User: An arginine on an exposed strand of small ribosomal subunit protein uS8 sits in the middle of the site this minibinder faces.

Target: MSLNDPIADMLTRIRNACASKHRRVDMPLSKMKLEIARILKENNFIQDYRTVENEDGKHLLRVILKYAHGGQSVIRQTKRVSTPGLRKYVGAQEIPRVRNGLGMAILSTSKGIMSDRDARSSNTGGELLALVW

Starting binder: LYERILRVYRQVERLERQIKRSGGQEAFNLGYEQDDAIDELFRLFRRFAREHGDPEFSRLSRQAHRAFTANQDFMPLLAEAMERAQRVEAAA

Here is the predicted structure of the unmutated complex.
Amino acid sequence: MSLNDPIADMLTRIRNACASKHRRVDMPLSKMKLEIARILKENNFIQDYRTVENEDGKHLLRVILKYAHGGQSVIRQTKRVSTPGLRKYVGAQEIPRVRNGLGMAILSTSKGIMSDRDARSSNTGGELLALVW
Amino acid sequence: LYERILRVYRQVERLERQIKRSGGQEAFNLGYEQDDAIDELFRLFRRFAREHGDPEFSRLSRQAHRAFTANQDFMPLLAEAMERAQRVEAAA
Repeated sequence: MSLNDPIADMLTRIRNACASKHRRVDMPLSKMKLEIARILKENNFIQDYRTVENEDGKHLLRVILKYAHGGQSVIRQTKRVSTPGLRKYVGAQEIPRVRNGLGMAILSTSKGIMSDRDARSSNTGGELLALVW
Repeated sequence: LYERILRVYRQVERLERQIKRSGGQEAFNLGYEQDDAIDELFRLFRRFAREHGDPEFSRLSRQAHRAFTANQDFMPLLAEAMERAQRVEAAA
């Protein structure tokens, strides 16, 4: 995934770390990634997230990965939807249902980054960033 | 400073051994505790590098930190940094 799509990079890093059964994955910090991590934590896809420092004292986002009993990662799949090369916007009535409600969509809206559930409750559409299940 | 570094490093080593003997949720919980200790160790490493100005220690410390961040095998690199820290302390 190219460096000009930081969200795709974040999702790829998370997926790779889950596949390798790592406890955590660190990545360059940004406001957008921090908001995505918040949504993942609120919806129980990750154990936790925090800001840590690299060897130069610069900030990283640490995502602490979550595994079910039996060892399988709680995040099964991720899909980047809206990309810099092809943006995807949806209205409140067009927000997809992921895995019959067992998964989640993450949207960028005028009211901030939020889950599909929150966006529907707020009757707000926006840019469809990613799907997680 | 060096005494604190040594104490935290030994905690990291002890937790590593415990994790290897453990499985499932216990190993995961111990790993979380170990990660916190490693974060503290790298904070102390940065302070030690500033206070002593030793280029080799700074290089080893940074190398170990980058490996940790990347989920690579960092424990041998920590050991190298600790050996250098001991020599720097002994010479002070």

How do they meet?

Model: That arginine is target Arg24. Binder helices 2 and 3 lie across it, the nearby target Arg23, Arg50 and Arg62, and an acidic stretch from Glu53 to Asp56. All structures and outcomes here are computed predictions, untested by experiment. Each design is compared with the baseline, the best so far.

User: What does R62K+F68W do? In helix 3, binder Arg62 touches target Glu55 and pairs with Asp56, while binder Phe68 rests against target Arg24 and Arg62.

Model: It is predicted to be beneficial and becomes the baseline. Binder Lys62 keeps the arginine's contacts. Trp68 keeps the packing and backbone hydrogen bond with target Arg24 but leaves target Arg62, and binder Asp35 loses its salt bridge to Arg24. These contacts don't explain the gain, and neither mutation can be credited alone.

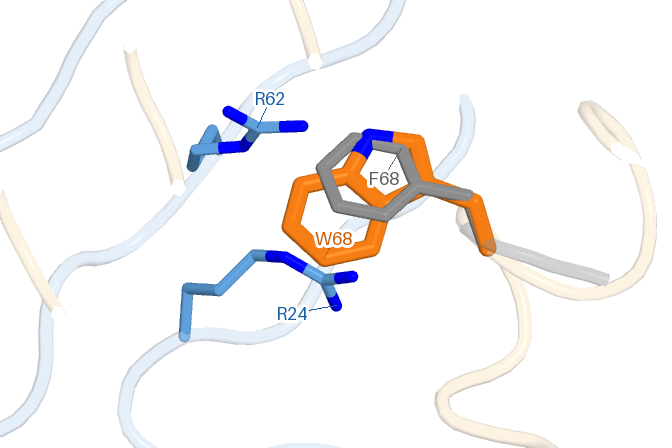
F68W beside target Arg24 and Arg62, with the old side chain gray, the new one orange and target residues blue. In every panel, a dashed line is a polar contact in that particular model; only those that persist from model to model count as bonds in the text.

User: And H65N+W68F? Binder His65 hydrogen-bonds to the backbone of target Glu53 and lies against Asn54 and Glu55; Trp68 covers target Arg24.

Model: This is a much poorer predicted binder. Asn65 reaches only target Glu55, while Phe68 stays on Arg24 and binder Asp35 regains its bridge there. The shorter asparagine probably cannot hold the target's turn, though the mutations aren't separated.

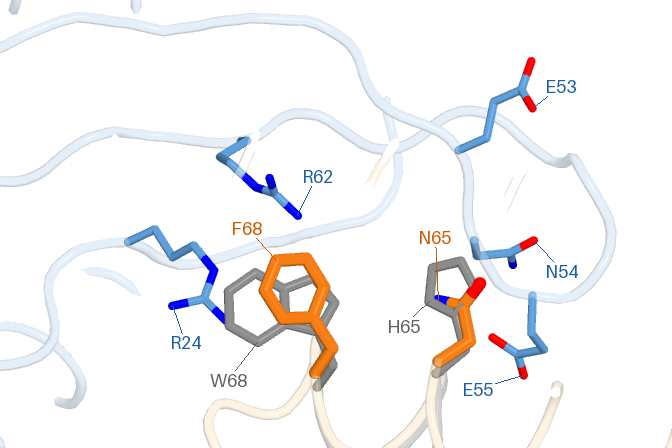
H65N+W68F with target Arg24, Glu53, Asn54, Glu55 and Arg62.

User: What about F28M+H65N? Besides His65, it replaces Phe28 of helix 2, which touches target Arg23 and Tyr67.

Model: The pair is predicted to be deleterious. Met28 preserves those contacts, whereas Asn65 again lets go of target Glu53 and Asn54, making the missing histidine the likelier cause.

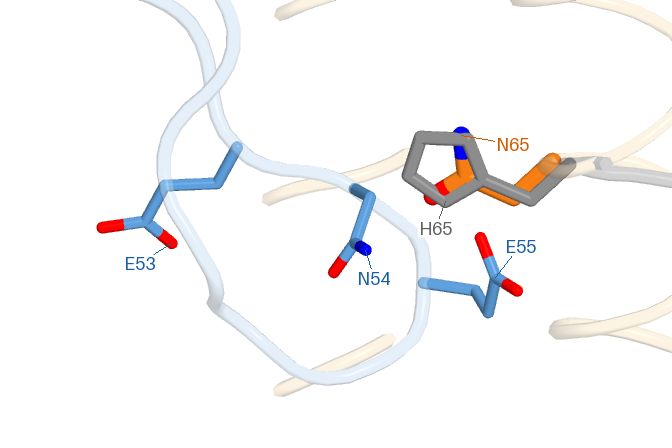
H65N near target Glu53, Asn54 and Glu55.

User: F28Y+D39K changes that phenylalanine too, along with Asp39 of helix 2, which forms a salt bridge with target Arg62. How does it fare?

Model: It is predicted to be strongly deleterious. Tyr28 shifts onto target Gln47 and Ile64 and hydrogen-bonds to the backbone of Leu65 and Tyr67. Lys39 only grazes target Thr51. Binder Asp35 takes over target Arg62, but binder Arg46 loses Glu53 and Trp68 no longer stacks against Arg24. A positive charge facing an arginine may drive this rearrangement, though the tyrosine could contribute.

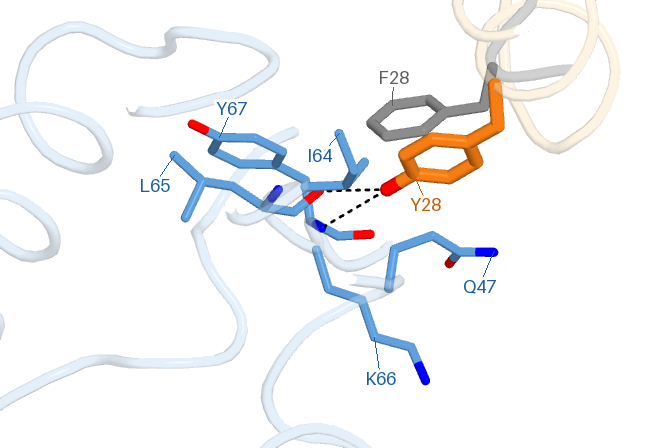
F28Y with target Gln47 and Ile64 through Tyr67, the old binder laid onto the new pose.

User: And Y32R+D35G, in helix 2? Tyr32 touches target Arg23 and Ile64 and hydrogen-bonds to the Leu65 backbone; Asp35 pairs with target Arg23.

Model: That gives a poorer predicted binder. Neither new residue keeps a lasting contact, and binder Phe28 slips off target Tyr67. Removing an acid and adding a base plausibly suits this positive patch badly, and glycine may loosen the helix.

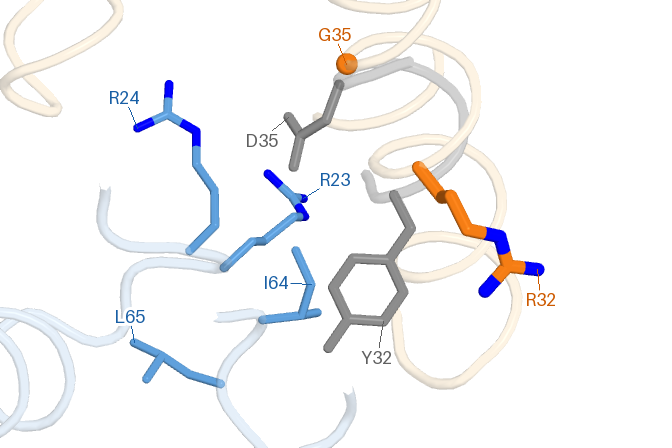
Y32R+D35G beside target Arg23, Arg24, Ile64 and Leu65.

User: What happens with G31E+D35P? Both original residues hold target Arg23, Gly31 through its backbone and Asp35 through its charge.

Model: The effect is predicted to be strongly deleterious. The binder has no reliable placement, so new contacts can't be read. Proline may disrupt helix 2 while removing the acid, and glutamate may crowd the spot where glycine lets the target approach.

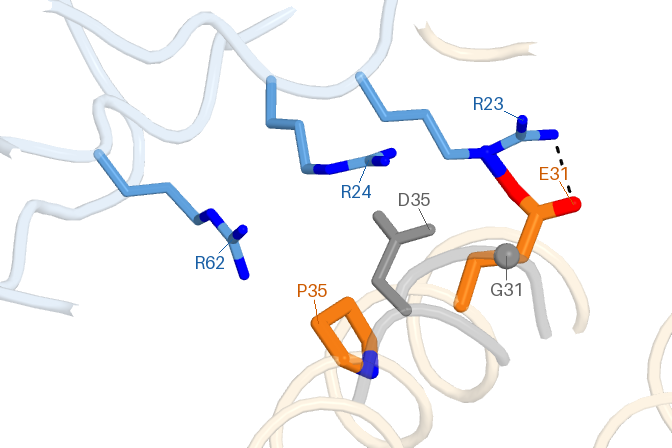
G31E+D35P with target Arg23, Arg24 and Arg62.

User: How about D39Y alone, replacing the binder's partner for target Arg62?

Model: It is a much poorer predicted binder. Tyr39 lies against target Val52 and hydrogen-bonds to the Glu53 backbone, but its salt bridge is gone. The new contacts apparently can't replace a negative charge beside that arginine.

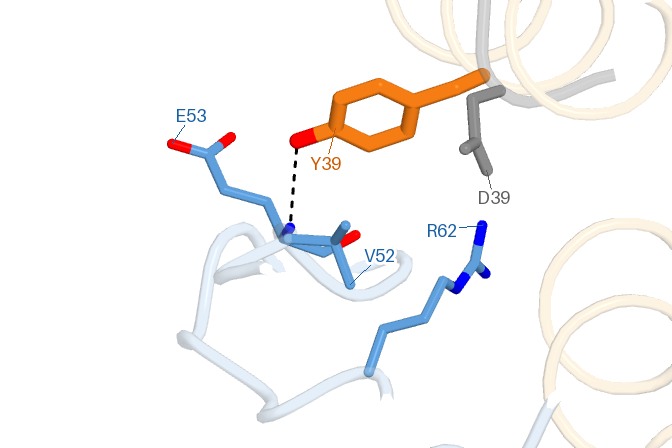
D39Y near target Val52, Glu53 and Arg62.

User: And R46H+T69S? Arg46 of helix 2 pairs with target Glu53, and Thr69 of helix 3 rests on target Asp26.

Model: Together they are predicted to be strongly deleterious. His46 makes no stable contact, and Ser69 merely brushes target Arg24, Asp26 and Leu60. Histidine, shorter and mostly uncharged, probably can't sustain the bridge, and threonine's lost methyl may also matter.

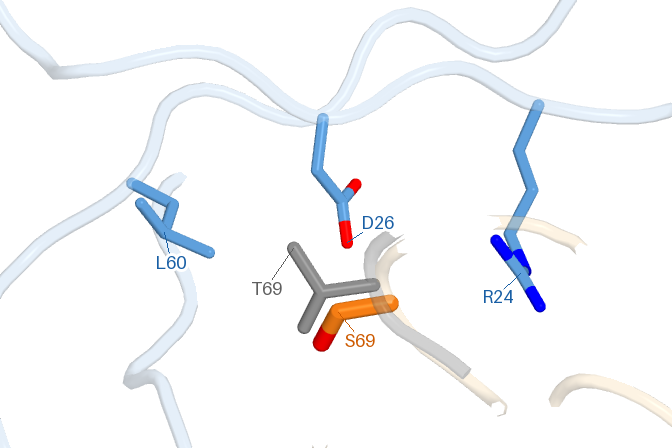
T69S beside target Arg24, Asp26 and Leu60.

User: What of H65M+W68F? His65 spans target Glu53 to Glu55, and Trp68 sits on target Arg24.

Model: A much poorer predicted binder results. Met65 touches only target Glu55, although Phe68 reaches target Arg24 and Arg62. Both replacements for His65 lose the bond to the target's backbone, suggesting that its polar ring matters, though it is never changed alone.

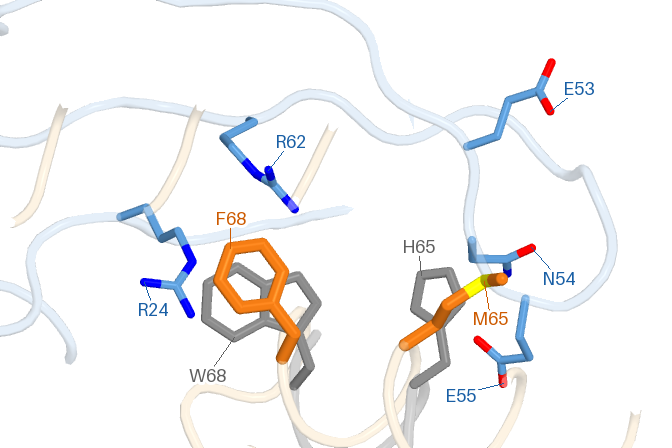
H65M+W68F with target Arg24, Glu53, Asn54, Glu55 and Arg62.

User: What does Y32L do, given the tyrosine's contacts with target Arg23, Ile64 and the Leu65 backbone?

Model: This mutation is predicted to be beneficial and joins R62K+F68W in the baseline. Leu32 only lightly touches target Arg23 and Ile64, so the contacts don't explain the gain. Perhaps a compact, helix-favoring side chain fits more easily than a ring.

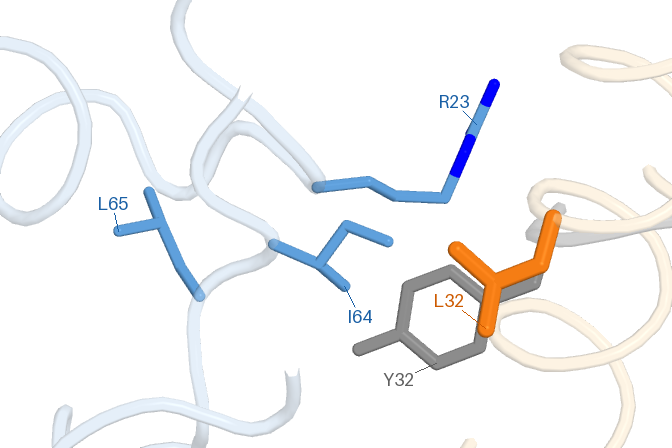
Y32L near target Arg23, Ile64 and Leu65.

User: And Q34D+W68Y? Gln34 of helix 2 grazes target Arg23, and Trp68 lies on target Arg24.

Model: The combination is predicted to be neutral, so the baseline stays. Asp34 forms a salt bridge with target Arg23, while Tyr68 keeps Arg24 and adds packing and a hydrogen bond with target Arg62. The cost of taking these polar groups out of water may cancel their benefit, or the mutations may offset each other.

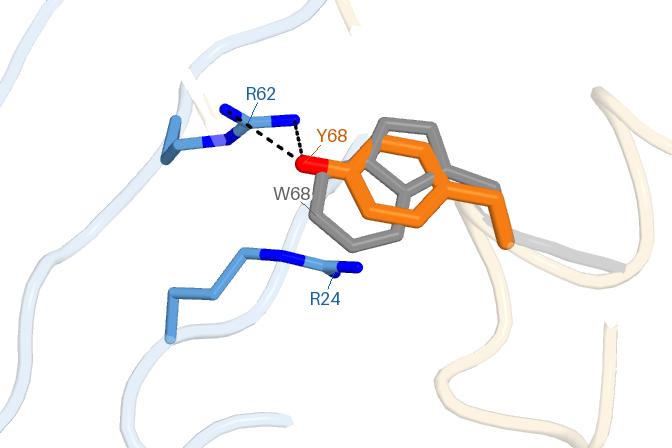
W68Y beside target Arg24 and Arg62.

User: How does L32E+D35W fare? Leu32 brushes target Arg23 and Ile64, and Asp35 pairs with that arginine.

Model: It is predicted to be strongly deleterious, and no dependable bound arrangement emerges. A charge beside the hydrophobic target Ile64, or a bulky ring in place of the acid, could be responsible.

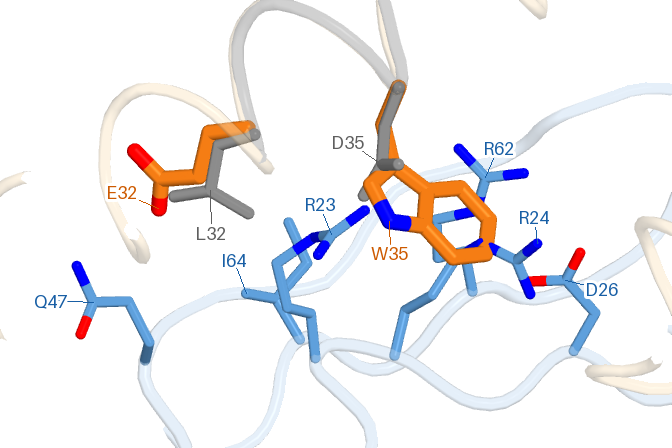
L32E+D35W laid onto the earlier design's pose, with target residues including Arg23, Arg24, Arg62 and Ile64.

User: And G31E+D39W? The Gly31 backbone bonds to target Arg23, and Asp39 pairs with target Arg62.

Model: This design is a much poorer predicted binder, and its placement is uncertain. Losing the acid could suffice, judging by D39Y, but crowding by Glu31 remains possible.

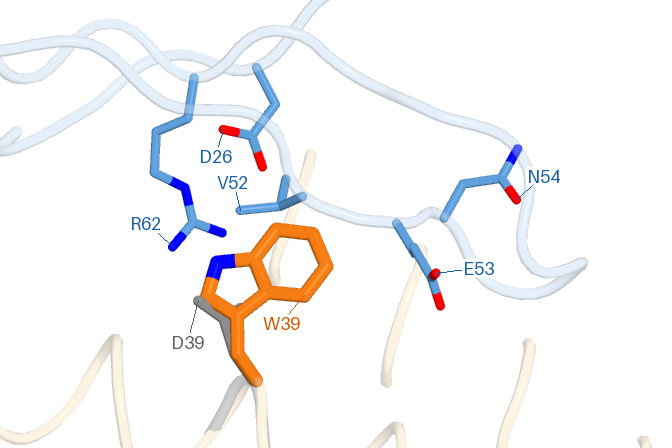
D39W laid onto the earlier design's pose, with target Asp26, Val52, Glu53, Asn54 and Arg62.

User: What about L32F, where leucine lightly touches target Arg23 and Ile64?

Model: Phenylalanine is predicted to be strongly deleterious. It settles against target Ile64, which hardly explains the drop. A rigid ring may fit awkwardly here, with tyrosine partly compensating through its bond to the target's Leu65 backbone.

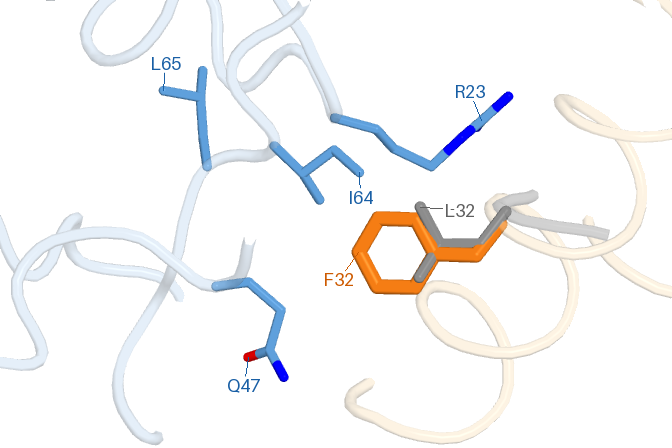
L32F near target Arg23, Gln47, Ile64 and Leu65.

User: And D35I+T69V? Asp35 pairs with target Arg23, while Thr69 in this baseline skims target Arg24, Asp26 and Leu60.

Model: They make a much poorer predicted binder. Ile35 leans on target Arg24 and Val69 on Leu60, but target Arg23 loses both the salt bridge and its bond to binder Gly31. Nonpolar contact seems a poor substitute, though valine's share is unknown.

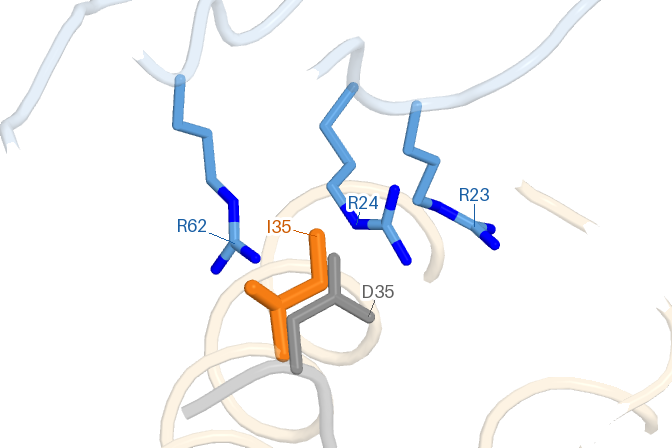
D35I beside target Arg23, Arg24 and Arg62.

User: What does R66A+N71L do? Arg66 of helix 3 pairs with target Glu55. Asn71, in the following loop, touches target His22 and hydrogen-bonds to the backbone and side chain of Arg24.

Model: The change is predicted to be strongly deleterious. Ala66 scarcely reaches target Glu55, and Leu71 keeps only His22. Neither side chain can form the former polar bonds, and either loss could account for the result.

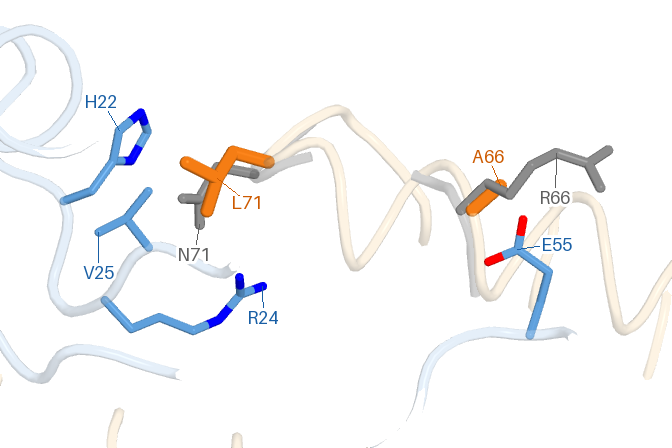
R66A+N71L with target His22, Arg24, Val25 and Glu55.

User: How about I38A? Ile38 of helix 2 has no persistent contact with the target.

Model: It is predicted to be neutral and isn't adopted. Ala38 also stays clear of the target. Binder Phe28 gains target Gln47, Gln34 bonds to target Arg23, and Asp35 bridges to target Arg24, all without evident benefit.

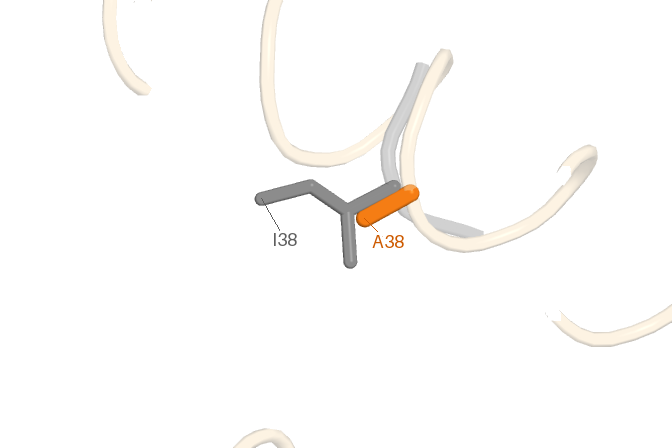
I38A, with no target residue close enough to draw.

User: And I38A+W68F, changing that isoleucine together with the tryptophan on target Arg24?

Model: This is a better predicted binder and becomes the baseline. The contacts gained with I38A return, and Phe68 lies against target Arg62 as well as Arg24. Since I38A alone is neutral, phenylalanine appears to help, at least alongside Ala38, perhaps by fitting more neatly against the arginines.

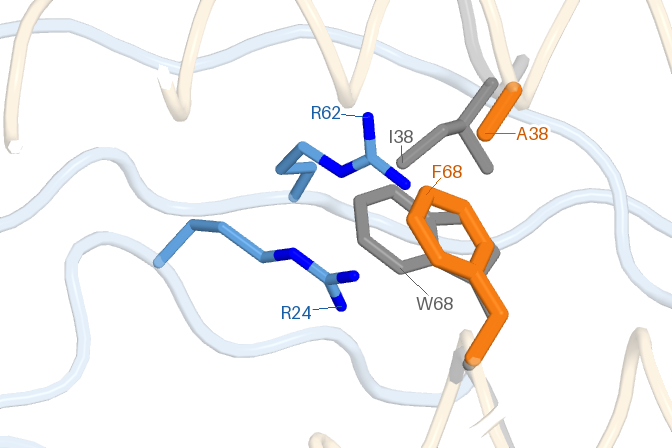
I38A+W68F beside target Arg24 and Arg62.

User: Which design is best overall?

Model: That last one, a much better predicted binder than the start, with a confidently modelled interface. It carries Y32L+I38A+R62K, with position 68 back to phenylalanine.

Final binder: LYERILRVYRQVERLERQIKRSGGQEAFNLGLEQDDAADELFRLFRRFAREHGDPEFSRLSKQAHRAFTANQDFMPLLAEAMERAQRVEAAA

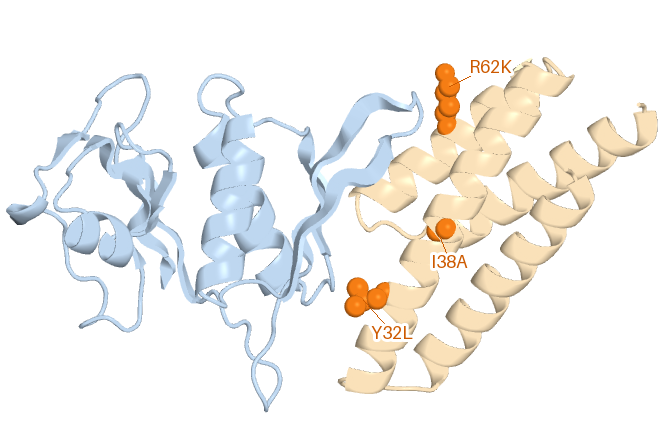
The final complex, with the target pale blue, the binder pale orange and side chains that differ from the start as orange spheres.

User: So what does this target want from a binder?

Model: The predictions favor matched charges. Binder Asp35, Asp36 and Asp39 meet target Arg23 and Arg24, Arg50 and Arg62, respectively, while binder Arg46, Lys62 and Arg66 meet target Glu53, Asp56 and Glu55. Evidence is clearest for Asp39; Asp36 is never varied, and the others change only in pairs.

They also favor hydrogen bonds to the target's backbone from His65 and Asn71, with Gly31 close to target Arg23. For packing, they favor Phe28 by target Tyr67, a compact Leu32 by Ile64, Thr69 by Asp26, and an aromatic residue at 68 against Arg24, preferably phenylalanine alongside Ala38.

They disfavor replacing the binder's acids with basic or hydrophobic residues, putting phenylalanine at 32, and giving up its polar bonds for nonpolar contact. Less certainly, they argue against a charge at 32, bulk at 31, and proline or glycine at 35.